User: What is the target, and where does the binder sit on it?

Expert: The target is a bacterial D,D-heptose 1,7-bisphosphate phosphatase. The site consists mostly of loops, with several tyrosines and charged residues.

User: Here is the target sequence: MKNKALFLDRDGTINVDYAYVYKTEDFKFVDGIVELCQKAQEKGYKIIVITNQSGVERGYYTFDDMNNFNEFMKSEFEKSGVKITDIYCCPYLEHPDRKPAPGMFIRAGKEHNIDMKNSVSTGDKKRDIDAARASGIVKNFLFSDKEEADYQTVKKLTDIIQYL

And here is the starting design, a 64-residue minibinder: MTTREQIVQFVKNHLDLGANFLKYMAEADPEEFKRRLQIAAKAAKEYREELQAFLDQLEEEEAQ

Backbone model:
């Protein structure tokens, strides 16, 4: 039996995006993300993070900085009873894993036995949605204050709960 | 967060990025330095676009 997942972008979806965020003291949850994850977990969804992290290849922060921030993020979720199943990162400017390419989504689907058609994705950039669609996910939500043609948009992350 | 707080946080994050980059370049041997410099040139184009998007967001918020 395949698993269902909630696939999340990190910067701008989980944590507030201050551009190339890598310091744990700069971590701040986006409003609604913890509640969304709690509800998804209650309904049996695995929580999987898919993130572009080109700051590493740009030389702005290290792999260790990235990993430390991700571990801090996981520990912050655990305070609210949310378990992050896995985190997929692309530290490169050009790579088959870099969103909008679907490589990280496809690999997550294989490694965690995910039913992509019955899974959900959200992110704050069009490339997040484009990557998720290319991997076979059909319930993809662009988290944005602005309506965008060809995208299903939510202004609040908690609006996604009704689709779980 | 207010617009002023957003600007302050953005600037704070960027204060360290340049220093981190210079350290990253200084650690490289000559062949790696050349490779990293080529990547930096490509990244600078994307970075300019990201800064422009941030400026556009701020101008949009001031107009409201």

How do they meet?

Expert: All structures and binding effects here are computed estimates, untested by experiment. Binder helix 1 lies against the target's Tyr18 to Lys23 loop and its Gly59 and Tyr60. Helix 2 reaches target Tyr20, Glu57, Arg58, Glu94, Arg98 and Lys146.

User: Binder Leu17 rests against target Tyr20 and Tyr60, and binder Tyr24 against target Gly59. Is L17F/Y24R a predicted improvement or a regression?

Expert: A large improvement, and this mutant becomes the running best. Phe17 keeps both tyrosines and adds target Ala19, while Arg24 still touches Gly59. Among other shifts, binder Asn13 gains a hydrogen bond to the Ala19 backbone. An aromatic ring may fill the space beside the tyrosines better, though this pair alone cannot assign credit.

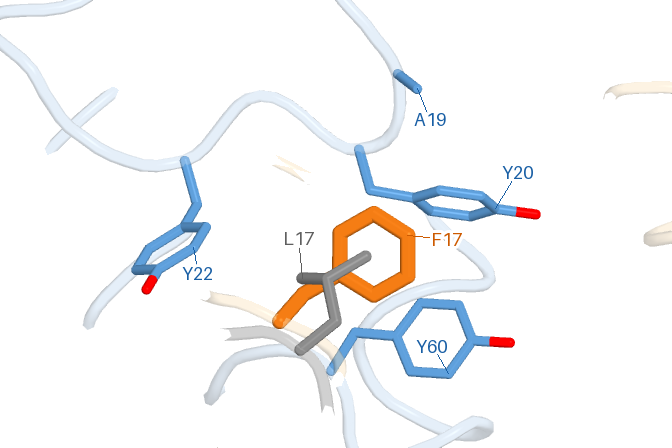
L17F with target Ala19, Tyr20, Tyr22 and Tyr60, showing the old side chain in gray, the new one in orange and the target residues in blue. The close-ups each come from a single predicted structure, whose polar contacts are dashed; some don't hold up in repeat predictions, and the text doesn't count them.

User: Gly18 in binder helix 1 has no stable target contact. Any predicted binding penalty from G18S?

Expert: Yes, a large one. Ser18 makes no stable contact either, so the contacts don't explain the loss.

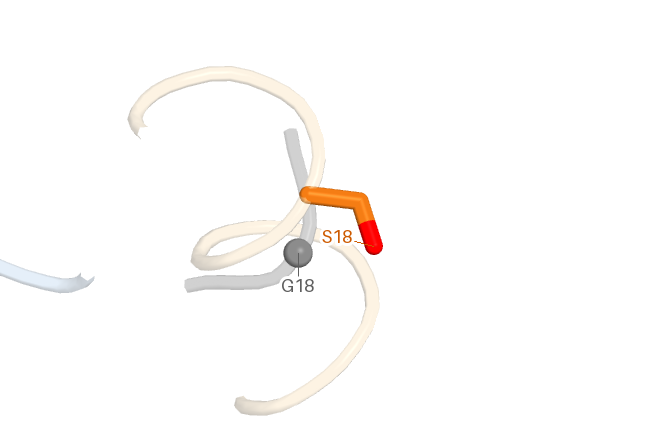
G18S, with no target residue near enough to draw.

User: Binder Asp16 forms a salt bridge with target Lys23, and binder Phe17 touches target Ala19, Tyr20 and Tyr60. Is D16E/F17L predicted to bind more strongly?

Expert: No, it appears to bind far more weakly, and it cannot be placed reliably on the target. The longer acid, the missing ring or both could be responsible.

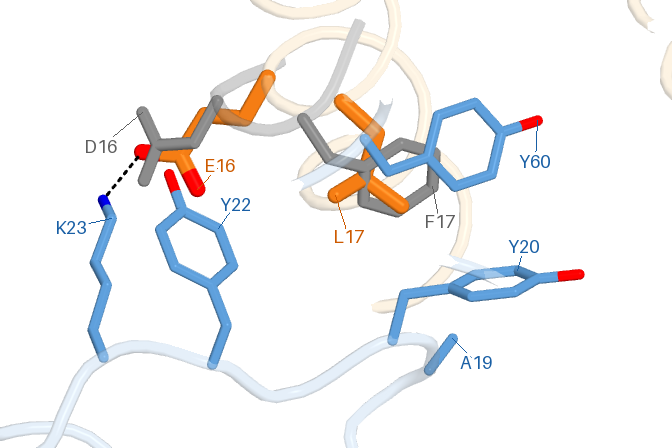
D16E/F17L with target Ala19, Tyr20, Tyr22, Lys23 and Tyr60.

User: Gln38 in binder helix 2 makes no lasting contact with the target. Tag the prediction for Q38K: better, worse or tie.

Expert: Worse, by a wide margin, with no dependable binding arrangement. The substitution adds positive charge, but the contacts offer no explanation.

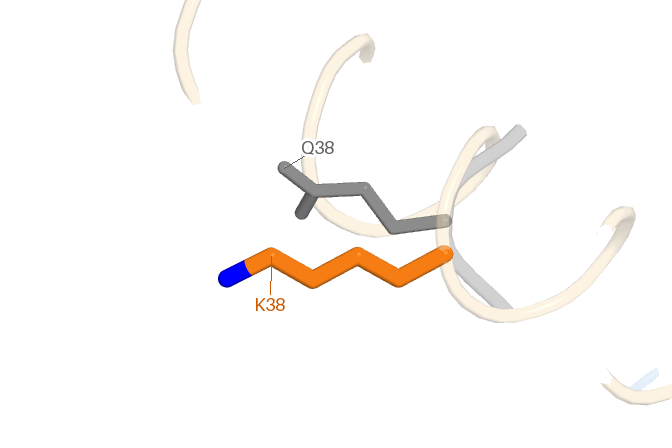
Q38K, with no target residue within drawing distance.

User: Asp29, in a binder loop, also lacks a steady target partner. Is D29S an expected improvement or a regression over the running best?

Expert: An improvement, so the running best now carries L17F/Y24R/D29S. Ser29 has no steady partner either. Binder Met1 loses its contact with target Tyr18, and binder Asp16 loses packing against target Lys23 while keeping the salt bridge. The benefit may be indirect, through loop shape or charge.

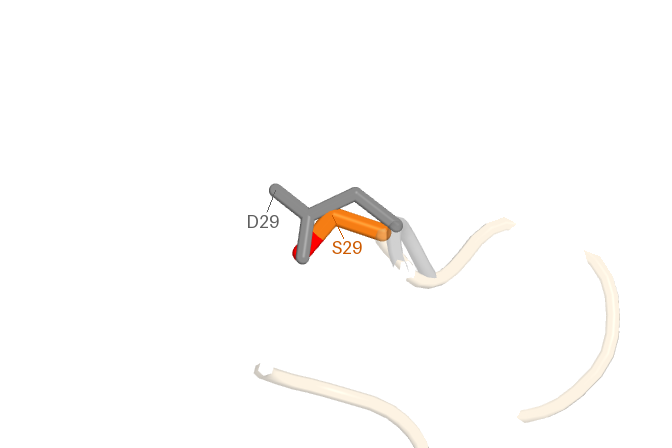
D29S, with no target residue close enough to show.

User: Binder Phe17 sits against target Ala19, Tyr20 and Tyr60, and binder Glu60 pairs with target Lys146. Any computed penalty from F17M/E60Q?

Expert: Yes, a heavy one. Met17 keeps the tyrosines but loses Ala19, and neutral Gln60 gives up the salt bridge, although binder Met1 regains target Tyr18. Either loss could matter.

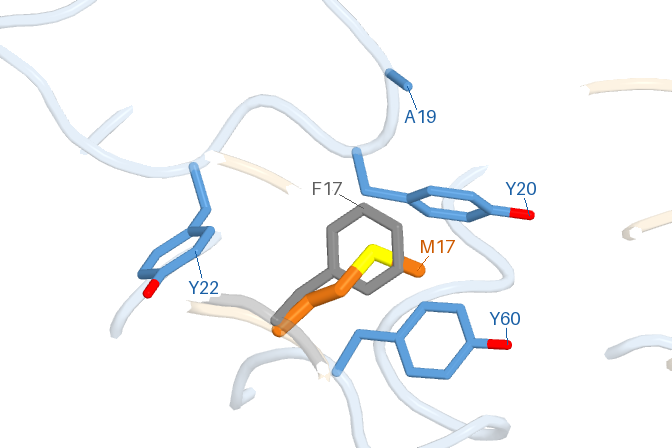
F17M with target Ala19, Tyr20, Tyr22 and Tyr60.

User: Binder His14 only grazes target Ala19, while binder Tyr47 leans on target Tyr20. Is H14R/Y47I predicted to bind more strongly?

Expert: No, it appears much weaker, and its placement is uncertain. Isoleucine may be a poor substitute for tyrosine against Tyr20, but the arginine's effect cannot be separated out.

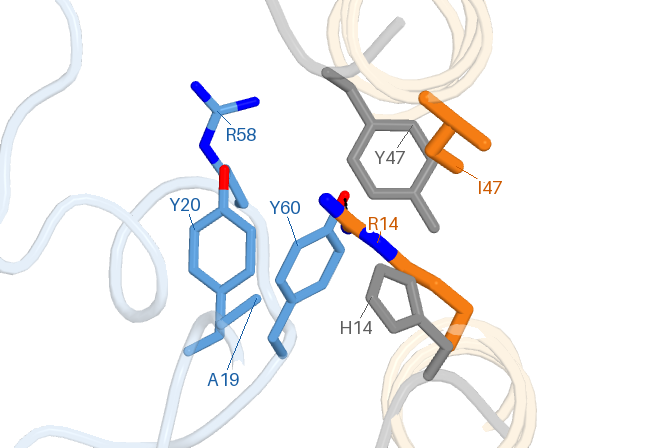
H14R/Y47I with target Ala19, Tyr20, Arg58 and Tyr60.

User: Take F17L alone, replacing the binder ring that meets target Ala19, Tyr20 and Tyr60. Is the prediction better, worse or a tie?

Expert: Far worse. Leu17 touches target Tyr20, Tyr22 and Tyr60, but both it and binder Phe10 lose Ala19. This isolates the value of Phe17. Since methionine also misses Ala19, the ring's advantage plausibly lies in spanning that residue and the tyrosines together.

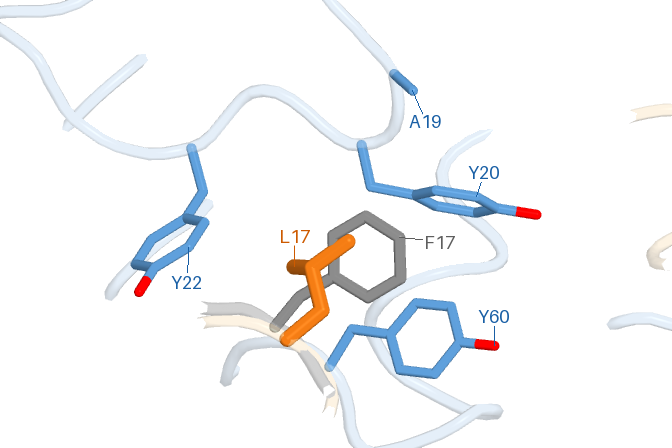
F17L with target Ala19, Tyr20, Tyr22 and Tyr60.

User: Binder Gln9 lies against target Tyr18 and hydrogen-bonds to target Asp26. With that same ring replaced too, is Q9E/F17L a modelled improvement or a regression?

Expert: A regression. Glu9 only brushes Tyr18 and loses the hydrogen bond, as one might expect of an acid facing another acid. Leu17 again misses target Ala19, and binder Ala43 and Glu50 lose contacts with target Arg58. It is unclear why the drop is milder than with F17L alone.

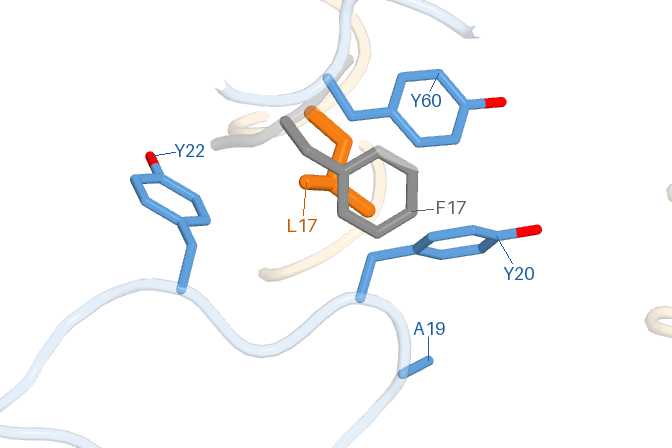
The F17L substitution beside target Ala19, Tyr20, Tyr22 and Tyr60.

User: Binder Glu46 forms salt bridges with target Arg58 and Arg98, and binder Tyr47 contacts target Tyr20. Any expected penalty from E46D/Y47L?

Expert: Yes, a large one, and no trustworthy pose emerges. Aspartate may be too short to reach both arginines, and leucine may fit Tyr20 poorly, but neither effect is isolated.

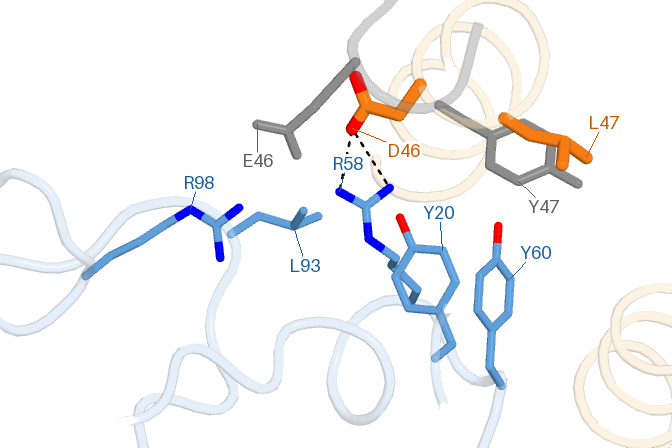
E46D/Y47L with target Tyr20, Arg58, Tyr60, Leu93 and Arg98.

User: Y47F removes only the hydroxyl from the binder ring that touches target Tyr20. Is this mutant predicted to bind more strongly?

Expert: No, it appears to bind far more weakly, with no settled position on the target. A ring alone seems insufficient. The hydroxyl apparently matters, though Tyr47 shows no hydrogen bond to the target that would explain why.

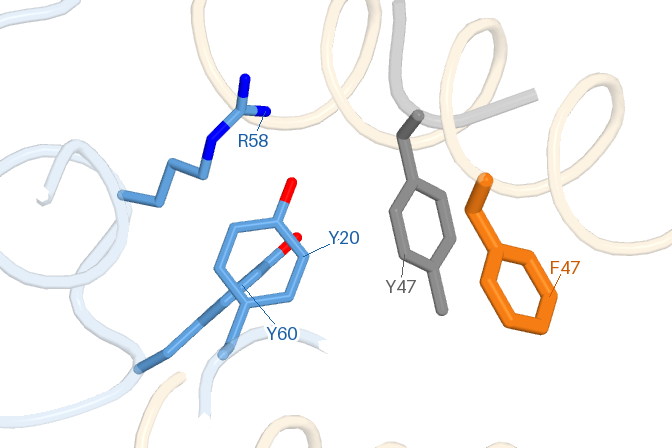
Y47F with target Tyr20, Arg58 and Tyr60.

User: Binder Lys42 lies along target Glu94 and forms a salt bridge with it. Tag the prediction for K42E: better, worse or tie.

Expert: Much worse, and the complex is too uncertain to read contacts from. Reversing the charge probably turns attraction to Glu94 into repulsion.

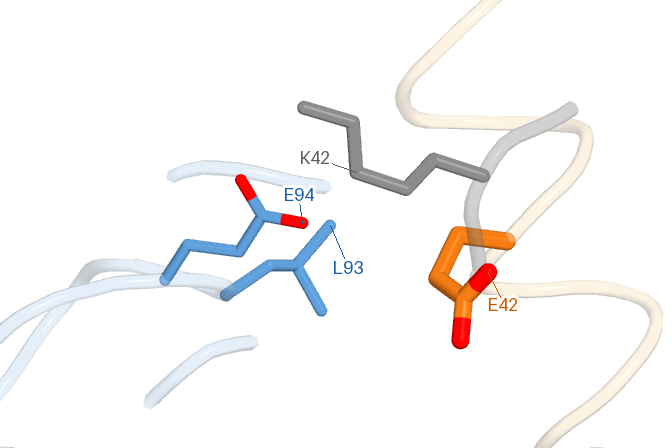
K42E laid onto the earlier design's pose, with target Leu93 and Glu94.

User: Binder Asn13 touches target Tyr18 and hydrogen-bonds to the backbone of Tyr18 and Ala19. Is N13K a predicted improvement or a regression?

Expert: A large regression, without a reliable pose. Asparagine's short amide can both donate and accept hydrogen bonds, which likely suits this backbone better than a long lysine that can only donate.

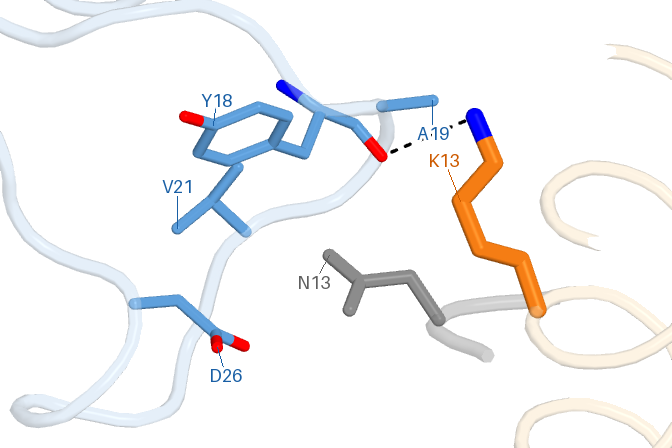
N13K with target Tyr18, Ala19, Val21 and Asp26.

User: Binder Asn20 hydrogen-bonds to target Tyr22 and the Tyr60 backbone, while binder Lys42 pairs with target Glu94. Any modelled penalty from N20V/K42R?

Expert: Yes, a severe one, and the binding arrangement is unresolved. Valine's side chain cannot form those hydrogen bonds, and arginine keeps the charge but changes its geometry. Either could contribute.

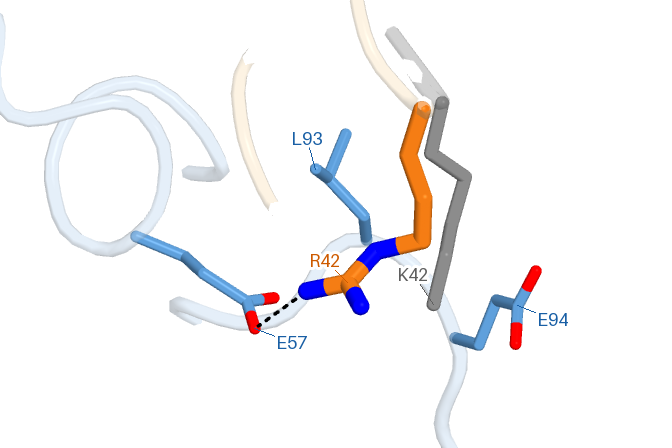
K42R with target Glu57, Leu93 and Glu94.

User: Binder Asp16 pairs with target Lys23, and binder Ala43 nestles against target Arg58 and Leu93. Is D16Y/A43Y predicted to bind more strongly?

Expert: No, it appears far weaker and has no convincing placement. Tyrosine may crowd the space alanine occupies, and removing the acid opposite Lys23 may also hurt.

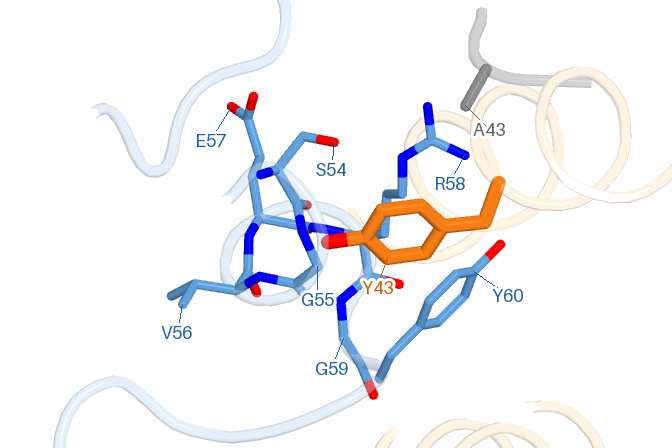
A43Y laid onto the earlier design's pose, with target Ser54 through Tyr60.

User: Binder Asn13 bonds to the target backbone at Tyr18 and Ala19, and binder Arg24 touches target Gly59. Is the computed tag for N13F/R24S better, worse or tie?

Expert: Worse by a lot, with the pose left in doubt. Phenylalanine, like lysine, removes the amide at position 13, a plausible cause, though serine might also fall short of Gly59.

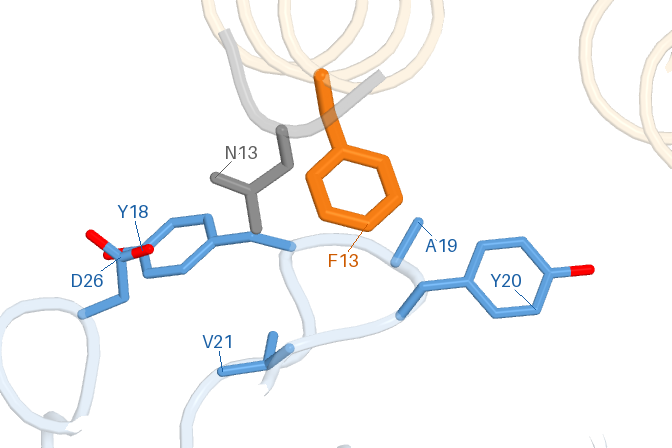
N13F with target Tyr18, Ala19, Tyr20, Val21 and Asp26.

User: Binder His14 skims target Ala19, and binder Arg24 rests on target Gly59. Is H14Y/R24W an expected improvement or a regression?

Expert: A large regression, with no dependable view of the new contacts. The bulky rings may fit poorly, but the old contacts don't reveal which substitution is responsible.

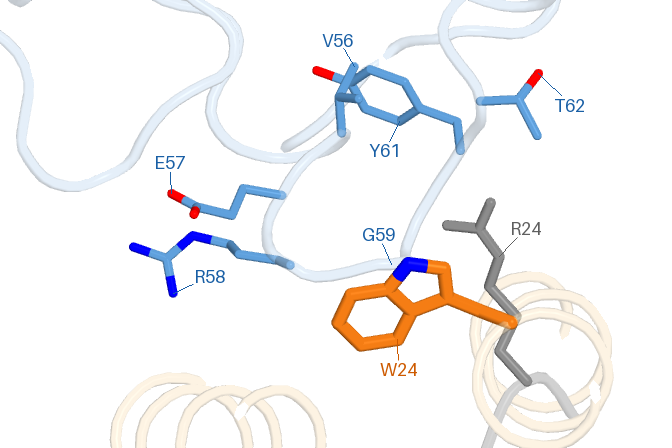
R24W with target Val56, Glu57, Arg58, Gly59, Tyr61 and Thr62.

User: K42H replaces the binder lysine that forms a salt bridge with target Glu94. Any predicted penalty?

Expert: Yes, a penalty. His42 touches target Leu93 and Glu94 and hydrogen-bonds to Glu94, but the salt bridge is gone. Histidine is mostly neutral, so a smaller loss than with K42E fits a preference for positive charge here.

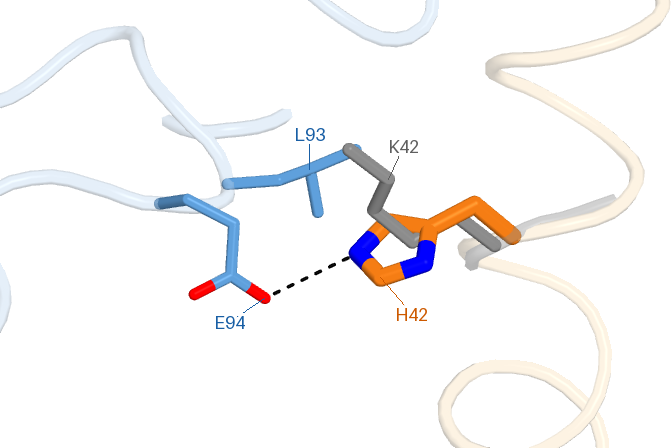
K42H with target Leu93 and Glu94.

User: N20A removes the binder amide that bonds to target Tyr22 and the Tyr60 backbone. Is this mutant predicted to bind more strongly?

Expert: No, it appears to bind much more weakly and cannot be positioned with confidence. This isolates Asn20 and suggests that its hydrogen bonds, which link two target loops, help anchor the binder.

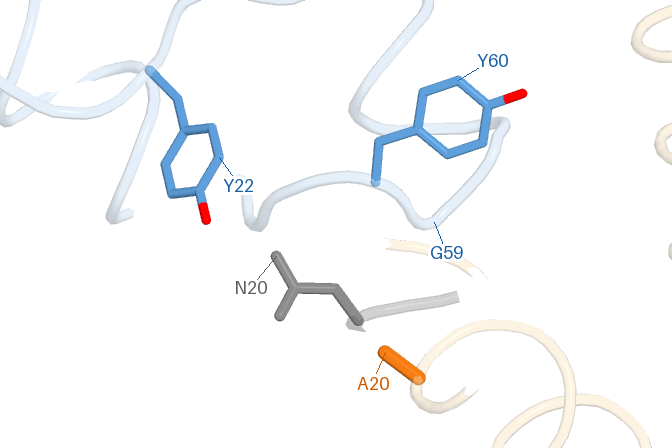
N20A with target Tyr22, Gly59 and Tyr60.

User: Which design is best overall?

Expert: The L17F/Y24R/D29S mutant, which is predicted to bind far better than the start and has a confidently modelled interface. Its sequence is: MTTREQIVQFVKNHLDFGANFLKRMAEASPEEFKRRLQIAAKAAKEYREELQAFLDQLEEEEAQ

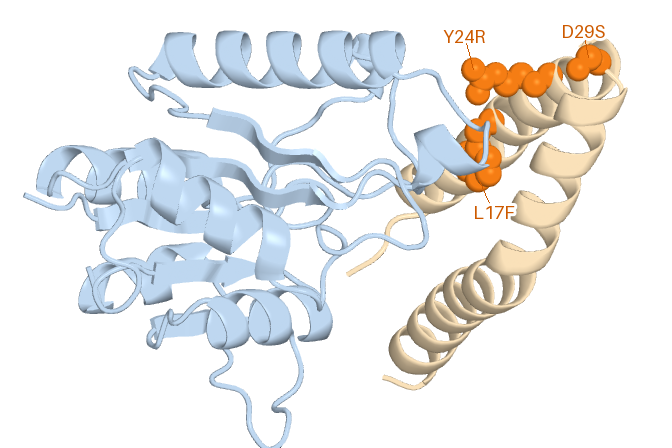
The whole final complex, with the target in pale blue, the binder in pale orange and the L17F/Y24R/D29S side chains as orange spheres.

User: What does this target want from a binder?

Expert: On binder helix 1, the predictions favor an aromatic ring flanked by short amides. Phe17 spans target Ala19, Tyr20 and Tyr60, while binder Asn13 and Asn20 hydrogen-bond to the target's loops. On helix 2, they favor a positive Lys42 opposite target Glu94 and Tyr47, hydroxyl included, against target Tyr20. Away from the contacts, they prefer glycine over serine at binder position 18 and serine over aspartate at 29.

The best design also places binder Asp16 opposite target Lys23, Glu46 opposite target Arg58 and Arg98, and Glu60 opposite target Lys146, with a small Ala43 by target Arg58. These positions, like binder Gln9 and Arg24, change only in paired substitutions, so their individual worth is less certain.

The predictions argue against replacing the ring at binder position 17 with an aliphatic chain, removing the amides at 13 or 20, and neutralizing or reversing the charge at 42. They also warn against assuming that a conservative substitution, or one outside the interface, is harmless.